Single edits to a minibinder against a DUF1579 domain-containing protein

Target sequence: MIGASAGALGIGAAALSPMTALAADSAGVVGTWDVQITDLSTPGGPATFEGVTTFAPGGVVVSMDSNGPSTGIGSWAKKPGHAFVGRFIQFGFDPQGTSKVVVSVSGKMSEEDSIAGTFTYKVYDLKGHVIFGDGNGTFTGKRFSAA

Starting binder sequence: MPETEFMKKLNELGPLPRALQIAYMRYRAAVDAGDDAVDDHLEALEEQARIHLRAKGQPEEKFEELRAELRSKL

Predicted structure:
């Protein structure tokens, strides 16, 4: 039946609104950000690393960092006062088995070109057991423009 | 906290790779749960530490030194 398969694509089509609409709404959290990340919970002491995060129209977030093997994919929402929240999943593929990291972020944009905020995360095995429940840190970022 | 010191020394050489962090977290979870497989998780953590040290140009002797120090305090 056409409706079952097309329904999932229809949801993605809403997230793929015309580029002219994205260009007209260039002010805001939507866009790509070059991020500096501080994990305050890293074993052995706090650690810093880089990341890139894209907040797409339709509530999709994609995030990569220089310390992780897989891209995080998830959802974000705008909040009052140029604030935002998001949550995404990263998988870690290692010899002991795959781990699943669920990251929650909360932040604010300022001056149309800067973001800052905090995150928490939990690490799970694929059987749903929590391997690490106290992940946390901070981030700052600058808008990463096409030009 | 001997494994905390072990991780600190590894972190001084550069950011801990995610696989090393995960190996530590699995080891700690096993210790906290009293898991029979704790020794297997310790060996996995040590192997990831060896890989990190090698990637940072450290000789095998340095790994054996850190491993021996860790094990002497566990």
């Amino acid at each position: 039946m056409i409706g079952a398969s097309a329904g999932a694509l229809g949801i993605g089509a809403a997230a793929l609104s015309p580029m002219t609409a994205l260009a007209a709404d260039s002010a805001g959290v939507v866009g790509t950000w070059d991020v500096q990340i501080t994990d305050l919970s890293t074993p052995g002491g706090p650690a810093t690393f880089e990341g890139v995060t894209t907040f797409a129209p339709g509530g999709v977030v994609v995030s990569m960092d220089s310390n992780g093997p897989s891209t995080g994919i998830g959802s974000w929402a705008k909040k009052p006062g140029h604030a935002f929240v998001g949550r995404f999943i990263q998988f870690g593929f290692d010899p002991q088995g795959t781990s699943k990291v669920v990251v929650s972020v909360s932040g604010k944009m300022s001056e149309e070109d800067s973001i800052a905020g905090t995150f928490t995360y939990k690490v799970y095995d694929l059987k749903g057991h929590v391997i690490f429940g106290d992940g946390n840190g901070t981030f700052t970022g600058k808008r990463f423009s096409a030009a | 906290m001997p494994e905390t010191e072990f991780m600190k020394k590894l972190n001084e050489l550069g950011p801990l790779p995610r696989a090393l962090q995960i190996a530590y977290m699995r080891y700690r979870a096993a210790v906290d749960a009293g898991d029979d497989a704790v020794d297997d998780h310790l060996e996995a953590l040590e192997e990831q530490a060896r890989i990190h040290l090698r990637a940072k140009g450290q000789p095998e002797e340095k790994f054996e030194e850190l491993r021996a120090e860790l094990r002497s305090k566990l």

The target is a DUF1579 domain-containing protein from the Terrabacteria group, and the binder is a helical protein of 74 residues. The site includes the target's loop from Thr42 to Pro46, the strand after it, Asn67, the loop from Asp94 to Gly97, and a hydrophobic patch at Ile131 and Phe132. The binder meets it with helix 1, the following loop, helix 2 and part of helix 3. All structures and outcomes here are computational predictions, and none comes from an assay. Each mutant is made from the current lead, initially the starting binder, and compared with it.

Gln21His changes a helix 2 residue that only grazes the target's Asp39, Thr42, Pro43 and Asn67. The predicted effect is negative, and the edit is dropped. Histidine does pack against target Pro43, but its rigid, polar ring may fit the surrounding space poorly.

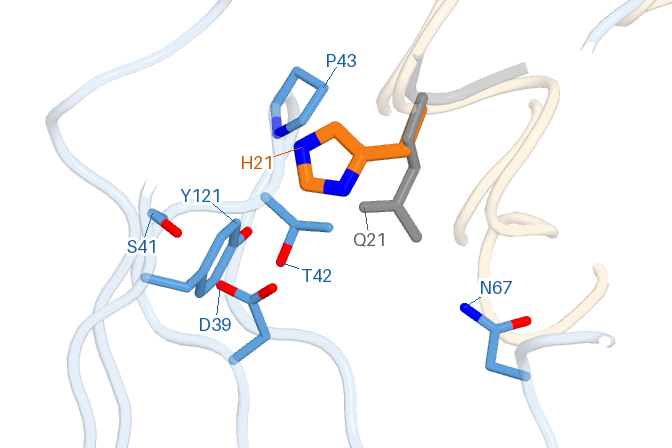
Gln21His near target Thr42, Pro43 and Asn67, with the old side chain in gray, the new one in orange and target residues in blue. In every panel, a dashed line is a polar contact in that particular model; the text counts only contacts that most of the models share.

Pro15Gln edits the binder's loop, where proline makes only faint contact with target Thr48. Computed binding goes up, and this mutant becomes the current lead. Glutamine packs against target Ala47 and hydrogen-bonds to the backbone of Thr48. The gain probably comes from its reach and its amide, which can pair with a strand's backbone as proline's ring cannot.

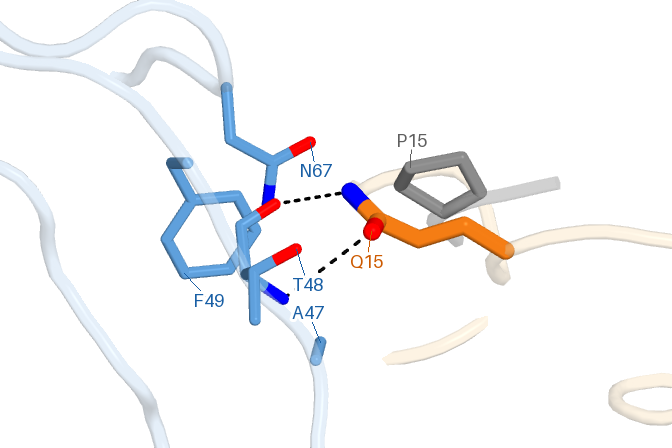
Pro15Gln with target Ala47, Thr48 and Phe49.

Ala44Glu replaces a small helix 3 residue resting against target Gln96. It is predicted to weaken binding and is not kept. Glutamate keeps that contact without adding a hydrogen bond, and binder Gln21 loses its packing on target Pro43. A charge placed against the target with no partner may cost more to strip of water than it returns.

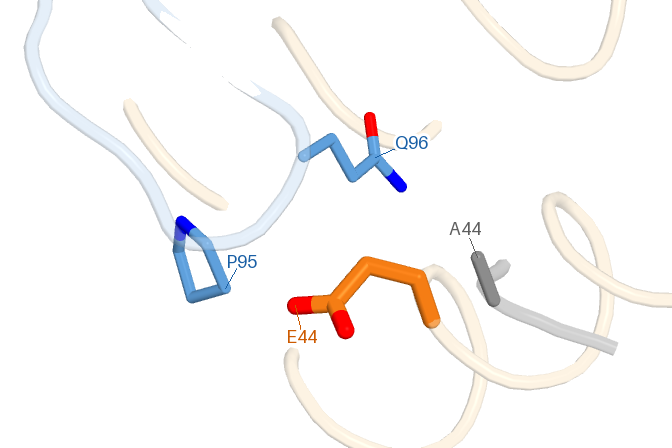
Ala44Glu beside target Pro95 and Gln96.

Gln15Trp replaces the loop glutamine that engages target Ala47 and the Thr48 backbone. Computed binding goes down, so glutamine stays. Tryptophan lies against target Phe49 and Asn67 instead, without the hydrogen bond, and neighboring binder Leu16 leaves target Pro43. The large ring apparently does not make up for the contacts it displaces.

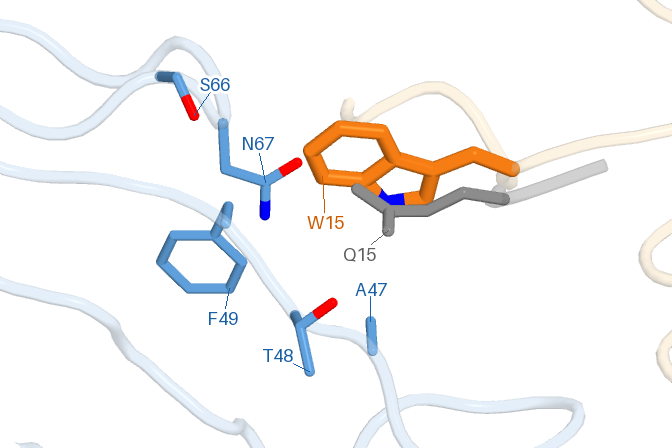
Gln15Trp with target Thr48, Phe49 and Asn67.

Met25Trp enlarges a helix 2 residue that packs against target Phe132. Predicted binding is essentially unchanged, and methionine is retained. Tryptophan reaches the target's Pro43 and Ile131 as well as Phe132. However, binder Ala29 loses target Ile131, and binder Gln15 swaps its strand contacts for a hydrogen bond to target Asn67, so gains and losses may cancel.

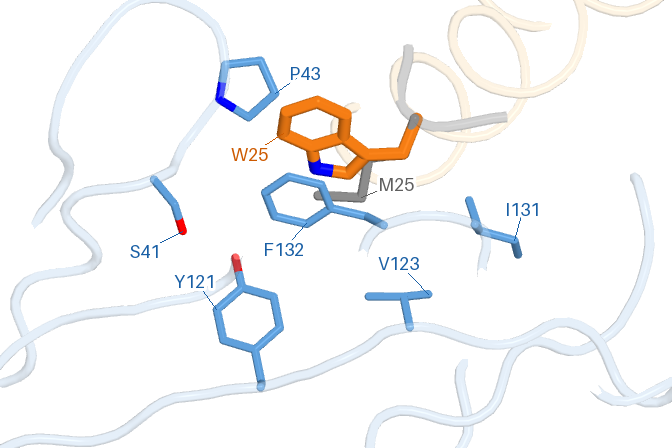
Met25Trp among target Pro43, Ile131 and Phe132.

Asn11Gln lengthens a helix 1 side chain that packs on target Gly44 and hydrogen-bonds to its backbone. The predicted effect is neutral, and the lead stands. Glutamine bonds to the backbone of target Gly44, Gly45 and Pro46, and binder Arg18 gains polar contacts, including a salt bridge to target Asp65. Binder Gln15 and Leu16 lose packing on target Ala47 and Pro43, respectively. Extra hydrogen bonds alone evidently do not guarantee a gain.

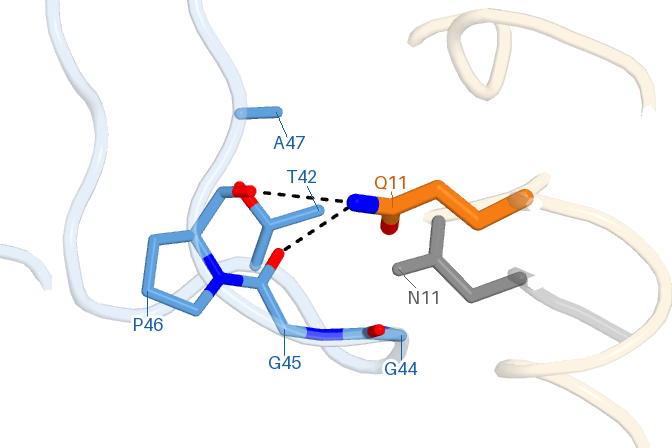
Asn11Gln along target Gly44, Gly45 and Pro46.

Ala29Glu alters a helix 2 residue packed against target Ile131. The predicted effect is negative, and alanine remains. Glutamate merely brushes the target's Val130 and Ile131, while binder Gln15 again trades the strand for target Asn67. A carboxylate is probably a poor match for these hydrophobic side chains, which a methyl group can approach closely.

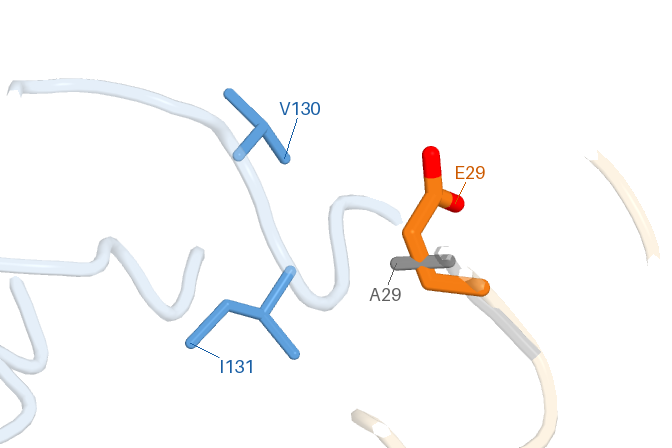
Ala29Glu next to target Val130 and Ile131.

Lys8Thr shortens a helix 1 residue that, in the current lead, scarcely reaches target Gly44. Computed binding holds level, and the edit is not adopted. Threonine is just as distant, while binder Gln15 gains packing on target Thr48 and binder Leu16 loses target Pro43. The position seems too peripheral for this swap to matter.

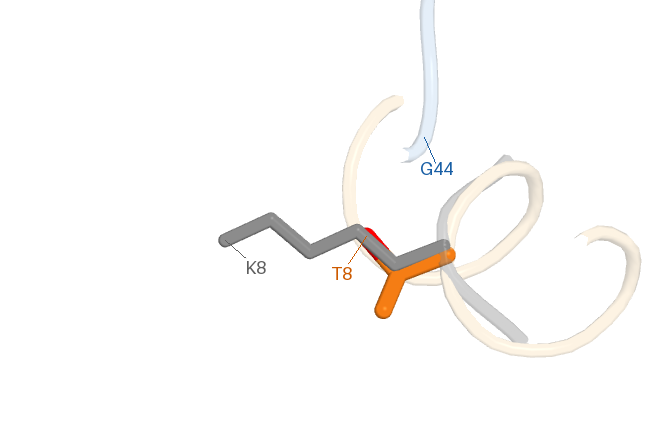
Lys8Thr near target Gly44.

Arg18Gln removes a positive charge from helix 2, where arginine packs on target Pro69, forms a salt bridge with Asp94 and hydrogen-bonds to Ser99. No clear change in binding is predicted, and arginine stays. Glutamine only packs against target Gly68. Binder Arg26 takes over the salt bridge while losing its bond to target Gly97, and binder Ile22 and Met25 gain packing on target Gly92 and Val123, respectively. This rearrangement may cover the loss.

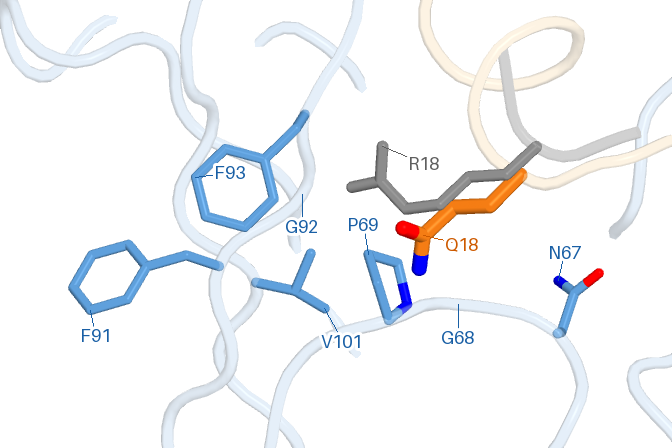
Arg18Gln with target Gly68, Pro69 and Gly92.

Arg26Pro replaces a helix 2 residue that lies against the target's Gln96 and Ile131 and hydrogen-bonds to the Gly97 backbone. Computed binding falls sharply, and the mutant is discarded. It yields no reliable bound structure, so its contacts cannot be read. Proline lacks arginine's reach and hydrogen-bond donors, and it probably distorts the helix too.

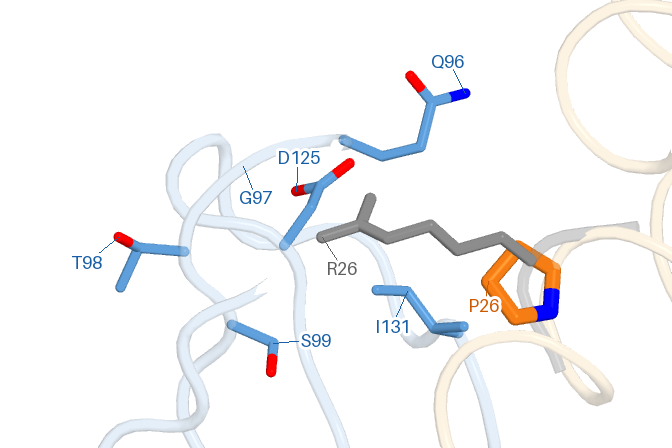
Arg26Pro with target Gln96, Gly97 and Ile131.

Arg26Asn puts a short, neutral amide in place of the same arginine, which spans target Gln96, Gly97 and Ile131. The edit is predicted to weaken binding and is set aside. Asparagine hardly reaches target Gln96 or Ile131 and makes no bond to Gly97, and binder His41 loses its hydrogen bond to Gln96. Polarity without length appears insufficient here.

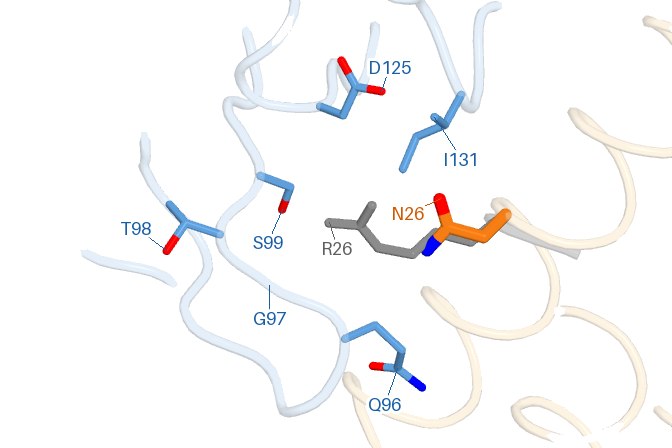
Arg26Asn with target Gln96, Gly97 and Ile131.

Arg26Glu reverses the charge of that side chain, which donates a hydrogen bond to target Gly97. The predicted effect is strongly negative, so arginine is kept. No bound arrangement can be modelled with confidence. Glutamate cannot donate to a backbone carbonyl and may be repelled by the target's Asp94 and Asp125. Together, the substitutions suggest that this position needs a long, positively charged donor.

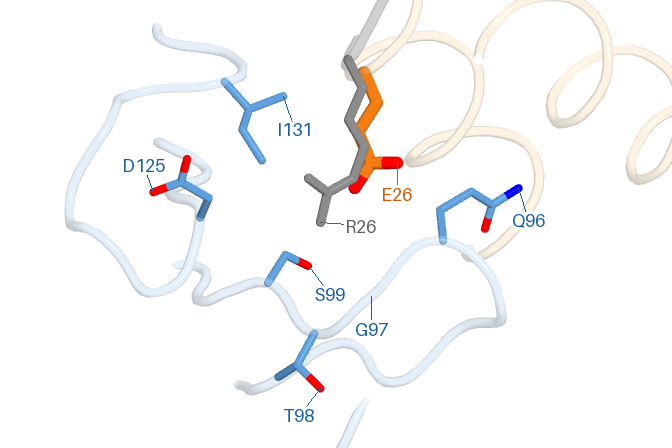
Arg26Glu with target Gly97, Asp125 and Ile131.

Ile22Ser makes a helix 2 residue that packs against target Asp94 smaller and polar. Computed binding stays about where it was, and isoleucine remains. Serine keeps the contact and adds a hydrogen bond to target Asp94, and binder Met25 gains target Val123. Binder Gln15 loses its strand contacts and binder Gln21 loses target Thr42. Hydrophobic bulk therefore seems dispensable at position 22.

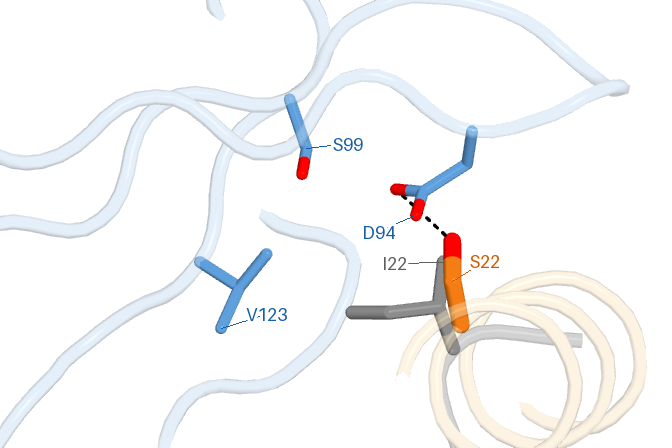
Ile22Ser with target Asp94, Ser99 and Val123.

Asn11Leu places a nonpolar side chain of similar size where the helix 1 asparagine bonds to the backbone of target Gly44. Computed binding goes down, and the edit is dropped. Leucine only packs on target Gly45, and binder Gln15, Leu16 and Gln21 each lose packing on this stretch of the target. Glycines leave their backbone exposed, so a side chain unable to hydrogen-bond probably suits them poorly.

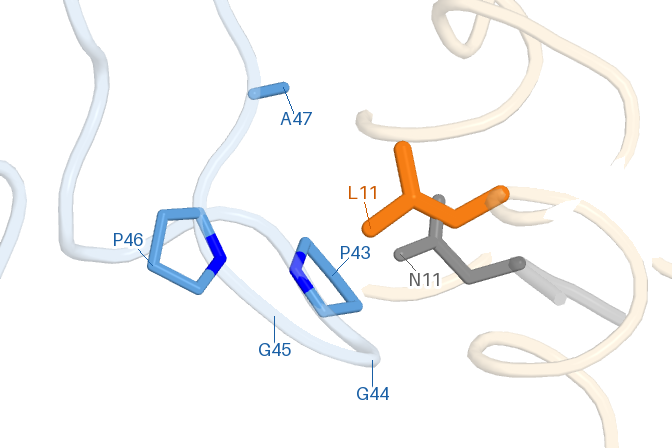
Asn11Leu along target Gly44, Gly45 and Pro46.

Asn11His offers a polar ring in place of the amide that contacts target Gly44. It is predicted to strengthen binding and joins Pro15Gln in the current lead. Histidine packs against both target Gly44 and Gly45 and hydrogen-bonds to the Pro46 backbone, although binder Leu16 loses target Pro43. The ring may succeed by combining a flat packing face, which the amides offer less of, with the hydrogen bonding that leucine lacks.

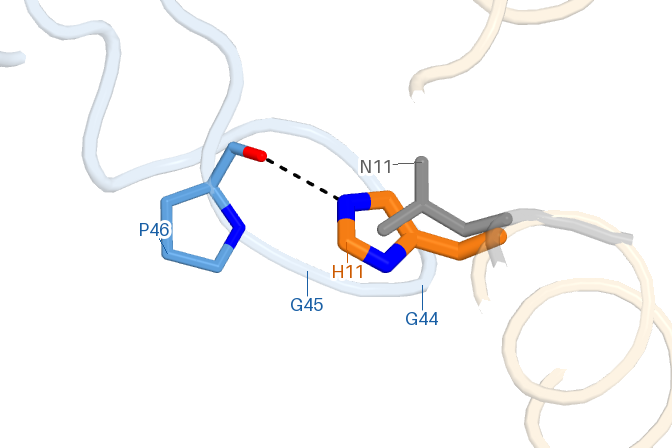
Asn11His against target Gly44, Gly45 and Pro46.

Gln21Val returns to helix 2, where glutamine now packs against the target's Thr42 and Pro43. The predicted effect is positive, and the edit is carried forward. Valine touches the same residues, while binder Leu16 regains target Pro43 and binder Arg18 loses target Pro69. A compact, nonpolar side chain probably fits against the proline better than glutamine or the histidine tried in the starting binder, both larger and polar.

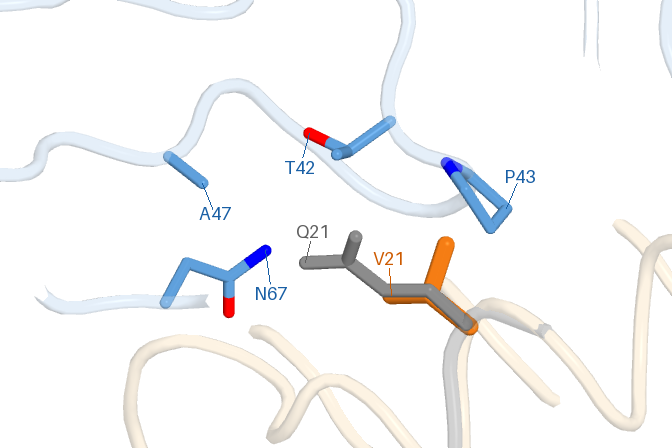
Gln21Val against target Thr42 and Pro43.

Ile22Pro replaces the isoleucine lying against target Asp94. A large drop in binding is predicted, and the lead is unchanged. Proline still touches target Asp94, and binder Arg26 gains a salt bridge to it, but binder Arg18 loses its bond to target Ser99 and binder Val21 leaves target Thr42. Since serine is tolerated here, the likely cause is proline's disruption of helix 2 rather than the loss of bulk.

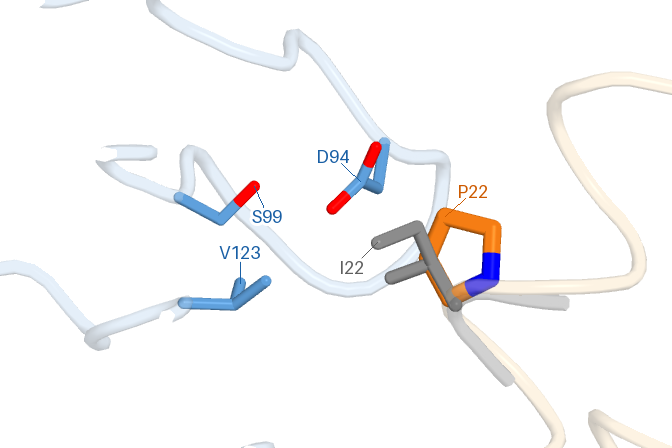
Ile22Pro with target Asp94, Ser99 and Val123.

Leu16Phe enlarges the binder loop residue that packs against target Pro43. The edit is predicted to weaken binding, so leucine stays. Phenylalanine touches the same proline and nothing else is gained or lost, so the contacts do not explain the result.

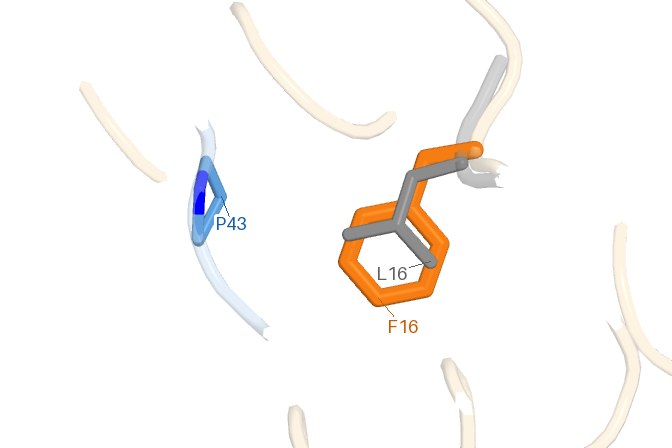
Leu16Phe beside target Pro43.

The best design is Asn11His + Pro15Gln + Gln21Val. Its predicted binding is far stronger than that of the starting binder, and its interface is modelled with confidence.

Final binder sequence: MPETEFMKKLHELGQLPRALVIAYMRYRAAVDAGDDAVDDHLEALEEQARIHLRAKGQPEEKFEELRAELRSKL

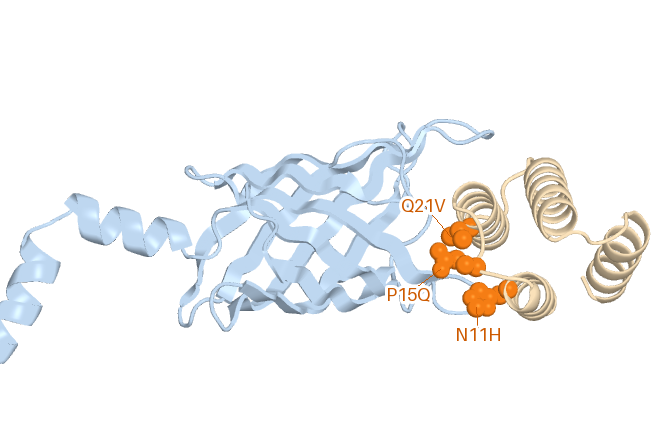
The whole final complex, with the target in pale blue, the binder in pale orange and the side chains that differ from the start as orange spheres.

The predictions favor a binder that meets the target's Thr42 to Thr48 stretch with both nonpolar packing and hydrogen bonds to its backbone. Binder Met7, Leu16, Val21 and Tyr24 surround target Pro43, with a small nonpolar side chain preferred at 21 and leucine preferred to phenylalanine at 16. Binder position 11 does best with a polar ring against the target's glycines, and position 15 with a glutamine that can reach the Thr48 backbone.

Across the site, the predictions favor arginine at binder position 26, packed against target Gln96 and Ile131 and bonded to the Gly97 and Thr98 backbone. Every replacement tried there lowers computed binding. Alanine is preferred to glutamate at binder positions 29 and 44, facing target Ile131 and Gln96, while positions 8, 18, 22 and 25 each tolerate a substitution without gain. The changes to avoid are proline within helix 2, negative charge at 26, 29 or 44, bulky rings at 15, 16 or 21, and a purely nonpolar side chain at 11.